Researcher: The target is glutaredoxin from Tevenvirinae: MSAKIEIYGIPETAGRCPACYSIRKTLDDENIPYAFYDVIIPNKNEVGFVYDRDRITEAAKRVGSYPSLALRYPIVFLNNQRIRNKSHLLEQLSVLGYNLDEE

The starting antibody Fv, numbered sequentially along each chain, is: VH: EVQLVESGGGLVQPGGSLRLSCAASGFDVFFNEMHWVRQAPGKGLEWVAYIFRLFLQAYYADSVKGRFTISADTSKNTAYLQMNSLRAEDTAVYYCARAALLRDSGGKLSRAIAYWGQGTLVTVSS VL: DIQMTQSPSSLSASVGDRVTITCRASQSISNSLAWYQQKPGKAPKLLIYSASTLASGVPSRFSGSRSGTDFTLTISSLQPEDFATYYCQQHDGDVWTFGQGTKVEIK

Modeller: Every structure and outcome here is a computed prediction, not a measurement.

Researcher: Is heavy Phe31Tyr + heavy Leu54Phe better, worse or a tie against the starting design?

Modeller: Worse, by prediction. Heavy Phe31 in CDR-H1 lies against target Tyr51 and Arg53. Heavy Leu54 in CDR-H2 meets target Tyr51 and Ile56, and its backbone hydrogen-bonds to that of target Leu71. The mutant has no reliable placement, so I cannot say which edit hurts.

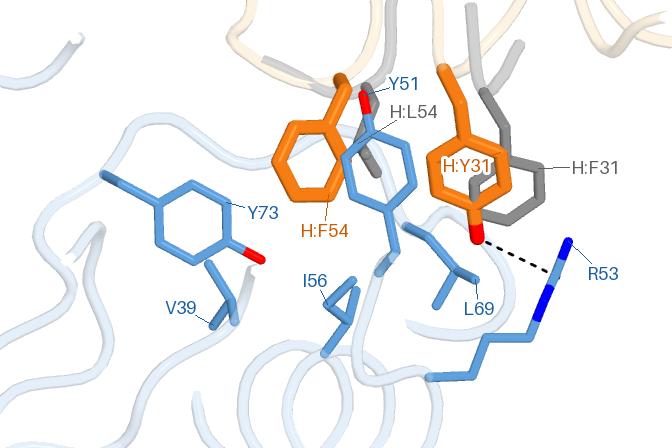
Heavy Phe31Tyr + heavy Leu54Phe near target Tyr51, Arg53 and Ile56, with old side chains gray, new ones orange and target residues blue. Each close-up shows one of several predicted models, with close polar atoms joined by dashes; only those that persist from model to model count as bonds in the text.

Researcher: Should heavy Phe31Leu + heavy Leu101Phe bind worse than the current lead?

Modeller: Yes, far worse in the prediction. Heavy Leu101 in CDR-H3 pairs its backbone with target Phe49 and nestles against target Phe49 and Tyr51. A ring may crowd that spot, or position 31 may miss its own, but the modelled complex is too uncertain to tell.

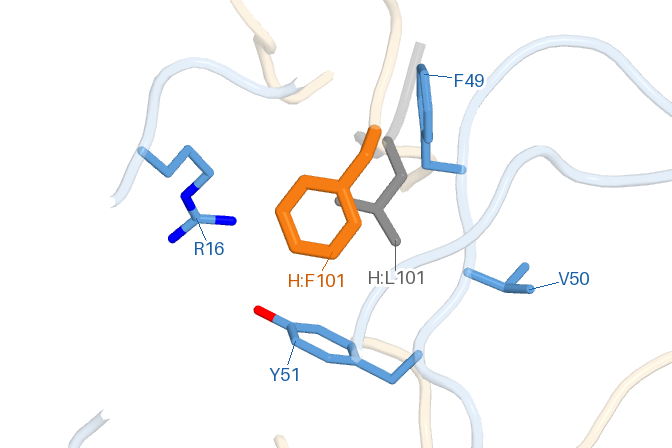
Heavy Leu101Phe beside target Phe49 and Tyr51.

Researcher: Where does heavy Phe55Leu + heavy Lys108Arg rank?

Modeller: Predicted above the starting design, so it becomes the current lead. Heavy Phe55 in CDR-H2 contacts target Ile10, Val39, Ile40, Tyr51 and Tyr73, while leucine keeps only Tyr73. Heavy Arg108 in CDR-H3 grazes target Thr13 and Phe49, as lysine does, and also Glu12. Leucine may fit more comfortably, but these contacts do not explain the gain.

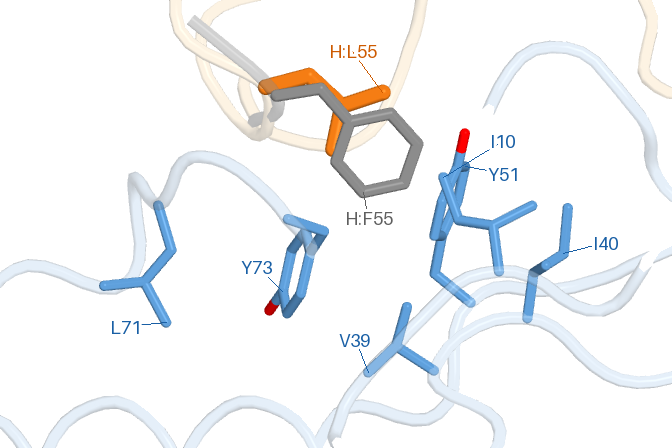
Heavy Phe55Leu among target Ile10, Val39, Ile40, Tyr51 and Tyr73.

Researcher: If we make heavy Asp28Asn + heavy Phe30Ser, do we lose affinity?

Modeller: Yes, predicted affinity falls sharply, with no dependable binding mode. In CDR-H1, heavy Asp28 just reaches target Arg53, and heavy Phe30 covers target Leu69 and Ala70. The edits remove a complementary charge and a hydrophobic cover, and either could matter.

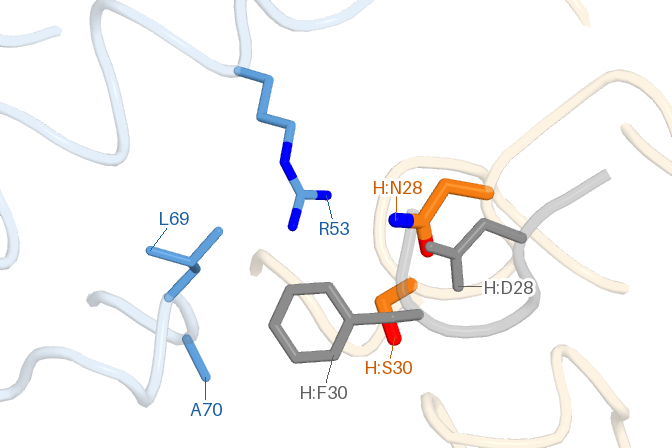
Heavy Asp28Asn + heavy Phe30Ser near target Arg53, Leu69 and Ala70.

Researcher: How would you tag heavy Leu55Arg + heavy Leu101Val?

Modeller: Predicted worse. Heavy Arg55 trades target Tyr73 for Ile10, Tyr51 and a hydrogen bond to the Arg16 backbone, possibly at the cost of burying charge. The shorter heavy Val101 keeps the backbone bond and packing with target Phe49 but no longer reaches Tyr51.

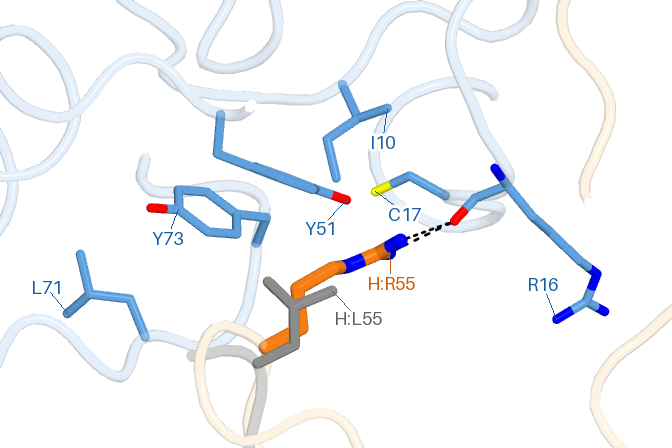
Heavy Leu55Arg with target Ile10, Arg16, Tyr51 and Tyr73.

Researcher: Would heavy Leu54Tyr + light Asp92Trp bind more weakly than the current lead?

Modeller: Yes, much more weakly, the prediction says, and its position on the target is unclear. Heavy Leu54 sits among target Tyr51, Ile56 and Leu69, where a hydroxyl may be unwelcome. Light Asp92 in CDR-L3 has no lasting target contact, though tryptophan could disturb the loops nearby.

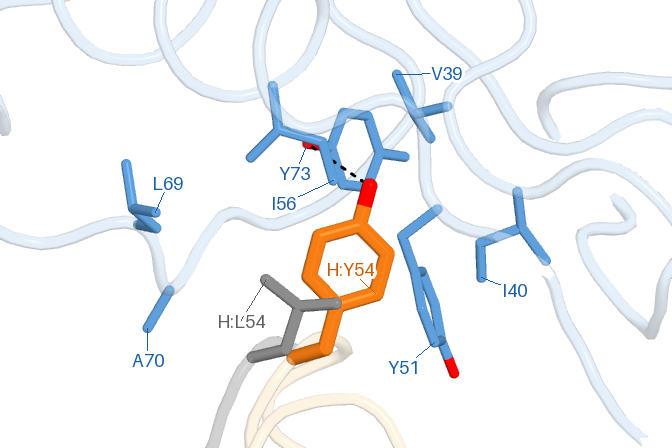
Heavy Leu54Tyr among target Tyr51, Ile56 and Leu69.

Researcher: How should heavy Arg108Leu + light His91Glu be ranked?

Modeller: Level with the current lead in the prediction, so we keep the lead. Heavy Leu108 rests on target Thr13, replacing arginine's glancing contacts. Light position 91 in CDR-L3 engages the target with neither residue. Position 108 appears not to require a positive charge.

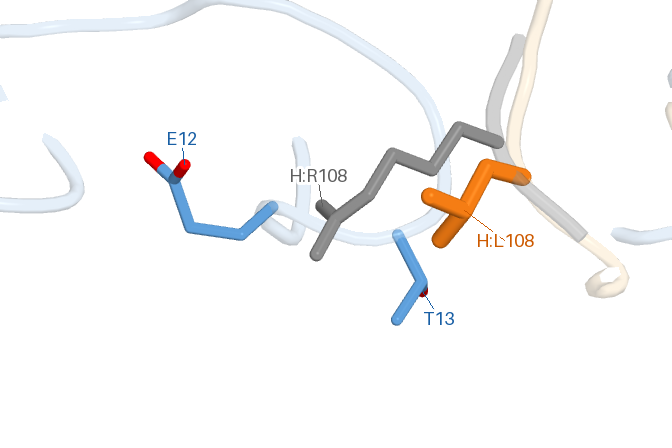
Heavy Arg108Leu beside target Glu12 and Thr13.

Researcher: Does heavy Leu55Tyr + light Tyr49Met cost affinity?

Modeller: Yes, the predicted loss is large, and no convincing complex emerges. Heavy Leu55 leans on target Tyr73, while light Tyr49, a framework residue, only brushes target Val47. A bulky, polar-tipped ring may fit poorly at heavy 55, but the light edit could contribute.

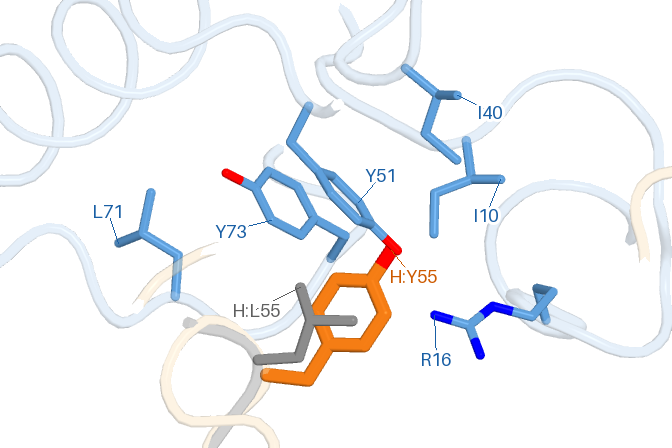
Heavy Leu55Tyr near target Ile10, Tyr51 and Tyr73.

Researcher: Better, worse or a tie for heavy Leu54Trp + heavy Leu101Lys?

Modeller: A predicted tie, and the lead stays. Heavy Trp54 keeps target Ile56 and the Leu71 backbone bond, exchanging Tyr51 and Leu69 for Val39 and Tyr73. Heavy Lys101 retains its backbone bond to target Phe49 but loses its packing. Heavy Phe52 also leaves target Tyr51, and heavy Arg103 leaves target Pro42. Tryptophan's new contacts may offset those losses, so bulk alone seems not to explain the earlier setbacks at 54.

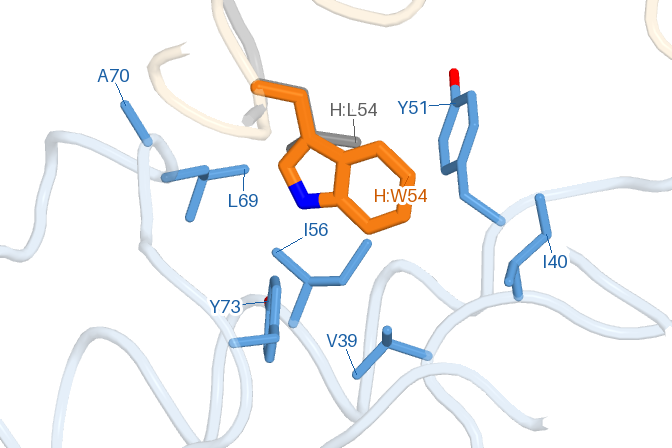
Heavy Leu54Trp among target Val39, Tyr51, Ile56, Leu69 and Tyr73.

Researcher: Should we expect weaker binding from heavy Leu55Val + heavy Leu109Arg?

Modeller: Yes, far weaker by prediction, with no trustworthy pose. Heavy Leu109 in CDR-H3 bonds backbone to backbone with target Thr13 and contacts target Ala14 and Phe49. Arginine would bring charge to that nonpolar patch, while valine at 55 may fall short of target Tyr73.

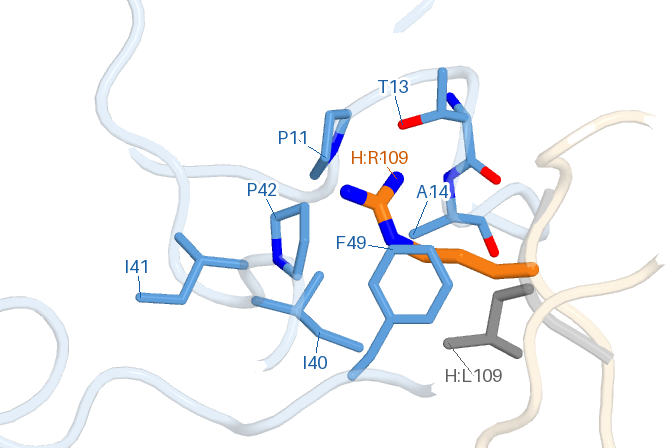
Heavy Leu109Arg, laid onto the earlier design's pose, near target Thr13, Ala14 and Phe49.

Researcher: Where do you place heavy Phe31Ile + light Gly93Arg?

Modeller: Predicted far below the current lead, again without a settled pose. Heavy Phe31 lies against target Arg53, and isoleucine lacks the flat face that suits an arginine. Light Gly93 makes no steady contact, but replacing it could reshape CDR-L3. Every mutant lacking heavy Phe31 so far fares poorly, though each carries another edit.

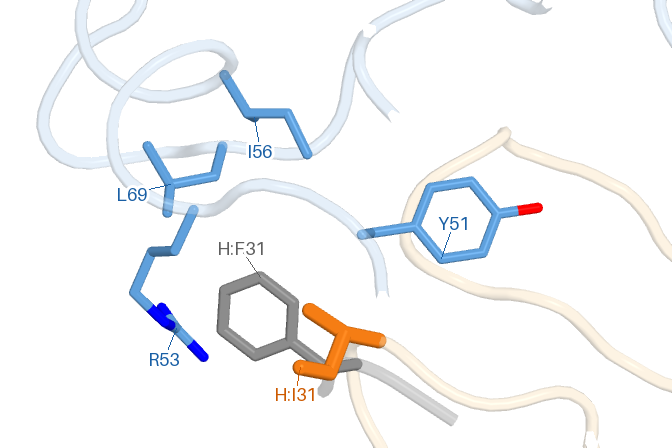
Heavy Phe31Ile near target Tyr51, Arg53 and Leu69.

Researcher: Do we lose affinity with heavy Leu56Ile + heavy Gln57Leu?

Modeller: No, we are predicted to gain it, and both CDR-H2 edits join the current lead. Heavy Ile56 keeps leucine's contacts with target Ala70, Leu71 and Arg72, including the backbone hydrogen bond to Arg72. Heavy Leu57 skims target Arg16, where glutamine has no steady contact. Such small changes leave the cause unclear.

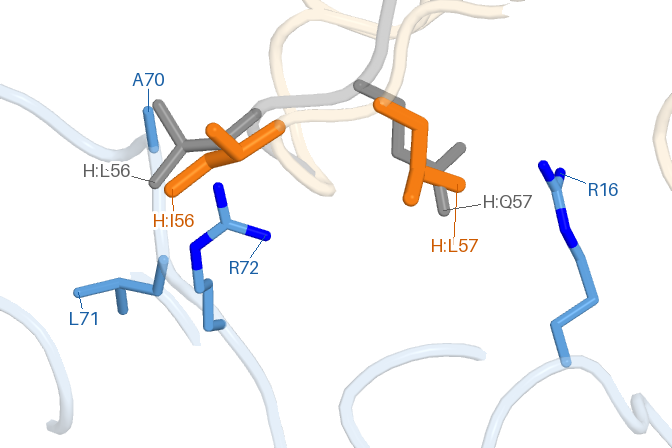
Heavy Leu56Ile + heavy Gln57Leu with target Arg16, Ala70, Leu71 and Arg72.

Researcher: What is the tag for heavy Leu57Glu + heavy Leu109Tyr?

Modeller: Predicted better, making this the current lead. Heavy Glu57 turns a faint touch on target Arg16 into a salt bridge. Heavy Tyr109 preserves the backbone bond to target Thr13 and the contacts with Ala14 and Phe49, and adds packing on Thr13 and Ile40. Charge pairing and broader coverage could both help.

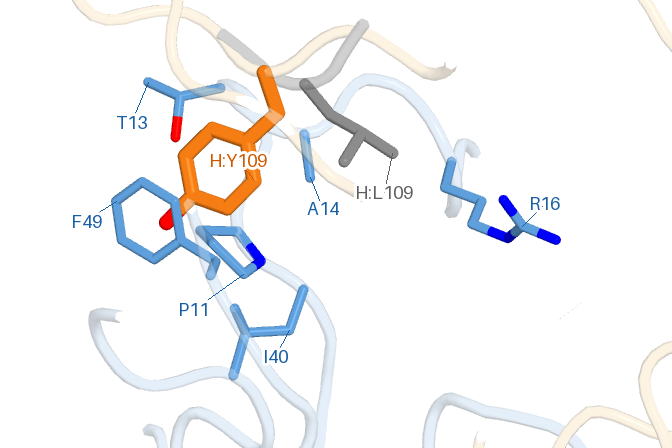
Heavy Leu109Tyr against target Thr13, Ala14, Ile40 and Phe49.

Researcher: Is heavy Glu33Ala + heavy Leu54Val likely to bind worse?

Modeller: Yes, the prediction is far worse. Heavy Glu33 in CDR-H1 forms a salt bridge with target Arg16, which alanine cannot. Heavy Val54 keeps target Tyr51 and the Leu71 backbone bond but loses Ile56. Heavy Phe31, Phe52 and Arg108 also lose contacts with target Leu69, Arg16 and Glu12, respectively. Light Asp94 picks up a salt bridge to target Arg16, apparently without making up the difference.

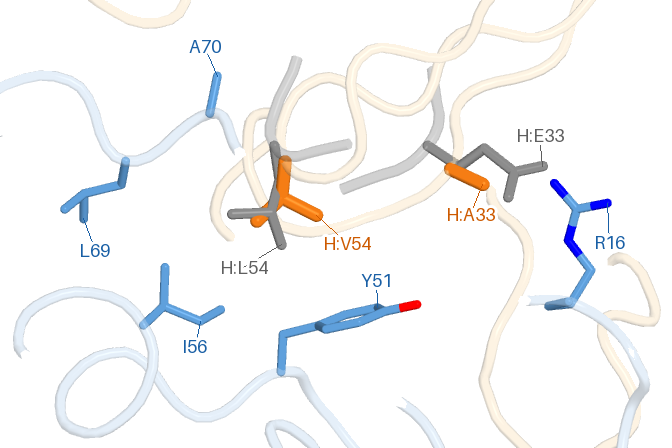
Heavy Glu33Ala + heavy Leu54Val near target Arg16, Tyr51 and Ile56.

Researcher: How does heavy Arg108Asn + light Tyr49Phe rank?

Modeller: About level by prediction, so the lead is unchanged. Heavy Arg108 now hydrogen-bonds to the target Glu12 backbone and rests on Thr13, whereas asparagine merely grazes Thr13. Neither residue at light 49 holds a target contact. Arginine's interactions seem dispensable here.

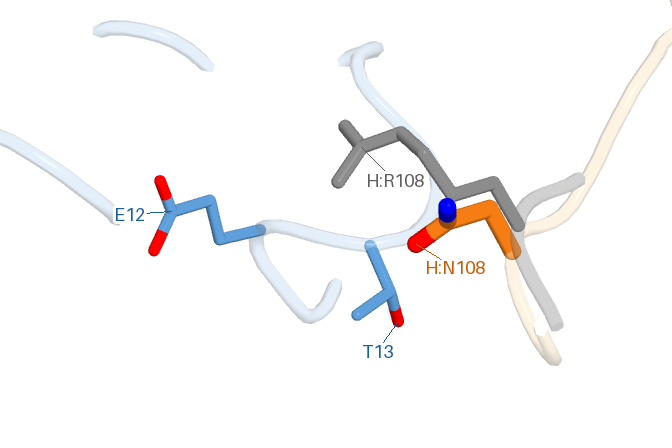
Heavy Arg108Asn beside target Glu12 and Thr13.

Researcher: If we make heavy Phe30Tyr + heavy Leu55Phe, does affinity drop?

Modeller: Yes, modelled affinity falls. Heavy Tyr30 stays on target Leu69 but swaps packing on Ala70 for a hydrogen bond to its backbone. Heavy Phe55 meets the same target residues as leucine now does: Ile10, Arg16, Tyr51 and Tyr73. Although heavy Arg108 gains a salt bridge to target Glu12, heavy Leu54 loses its backbone bond to target Leu71, and heavy Ile56 comes off target Leu71 and Arg72. Either edit may be displacing CDR-H2.

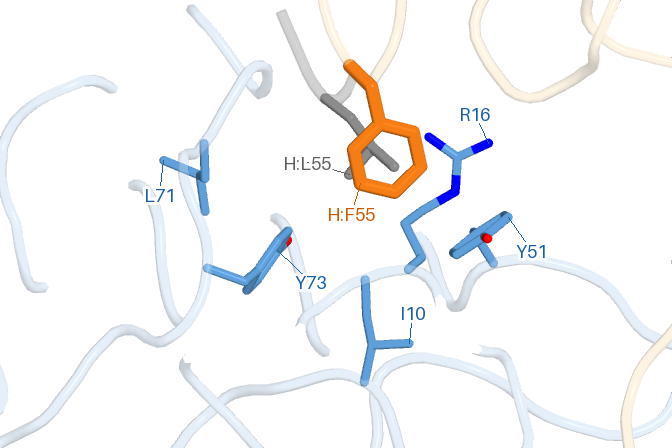
Heavy Leu55Phe among target Ile10, Arg16, Tyr51 and Tyr73.

Researcher: And is heavy Phe30Leu + heavy Arg108Ala better, worse or a tie?

Modeller: Worse, as predicted against the current lead. Heavy Leu30 hardly reaches target Leu69 and loses Ala70. Heavy Ala108 gives up the bond to target Glu12 and only skims Thr13. Heavy Phe31 gains target Tyr51 and heavy Leu54 gains target Leu69, yet that seems insufficient. Since other replacements at 108 are tolerated, I suspect the missing ring at 30.

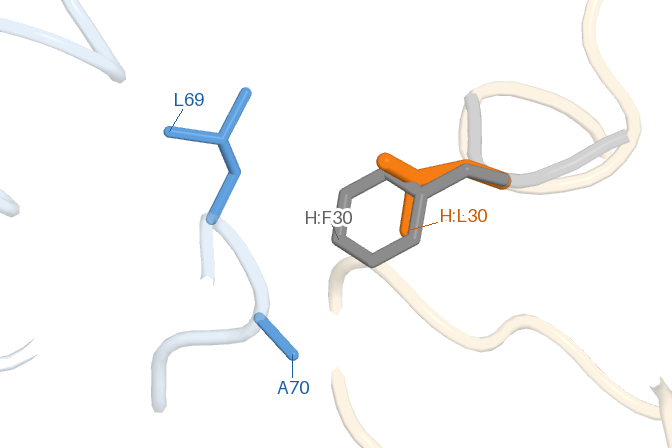
Heavy Phe30Leu beside target Leu69 and Ala70.

Researcher: Which design comes out best overall?

Modeller: The current lead, with heavy Phe55Leu + Leu56Ile + Gln57Glu + Lys108Arg + Leu109Tyr and an unchanged light chain. It is predicted to bind far better than the start, with a confidently modelled interface: VH: EVQLVESGGGLVQPGGSLRLSCAASGFDVFFNEMHWVRQAPGKGLEWVAYIFRLLIEAYYADSVKGRFTISADTSKNTAYLQMNSLRAEDTAVYYCARAALLRDSGGRYSRAIAYWGQGTLVTVSS VL: DIQMTQSPSSLSASVGDRVTITCRASQSISNSLAWYQQKPGKAPKLLIYSASTLASGVPSRFSGSRSGTDFTLTISSLQPEDFATYYCQQHDGDVWTFGQGTKVEIK

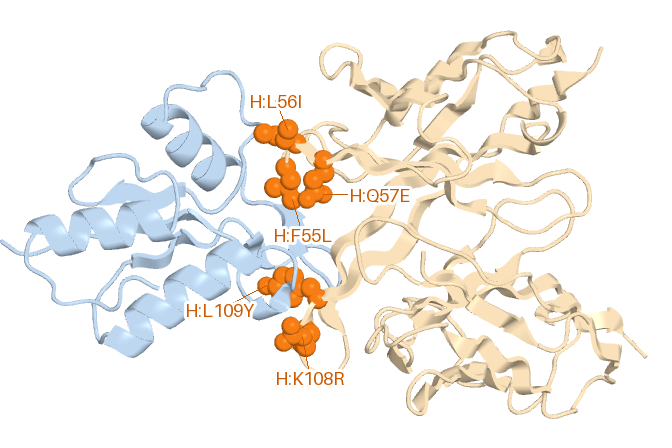
The whole final complex, with the target pale blue, the binder pale orange and side chains differing from the start as orange spheres.

Researcher: What does this target want from a binder?

Modeller: The predictions favor hydrophobic heavy-chain loops anchored by backbone hydrogen bonds, from heavy 54 to target Leu71, heavy 101 to target Phe49 and heavy 109 to target Thr13. They favor phenylalanines at heavy 30 and 31 over target Leu69, Ala70 and Arg53, and heavy Leu54, Leu55 and Ile56 across target Tyr51, Tyr73 and Leu71. Heavy Leu101 and Tyr109 cover target Ile40 and Phe49. Acidic side chains suit the target's arginines, with heavy Glu33 and Glu57 at Arg16 and heavy Asp28 at Arg53. Heavy 108 appears forgiving.

The predictions discourage replacing heavy Phe30, Phe31 or Glu33, shortening heavy 54 or 55 to valine, placing rings at heavy 55, and putting arginine at heavy 55 or 109. Because the edits come in pairs, each preference remains an inference.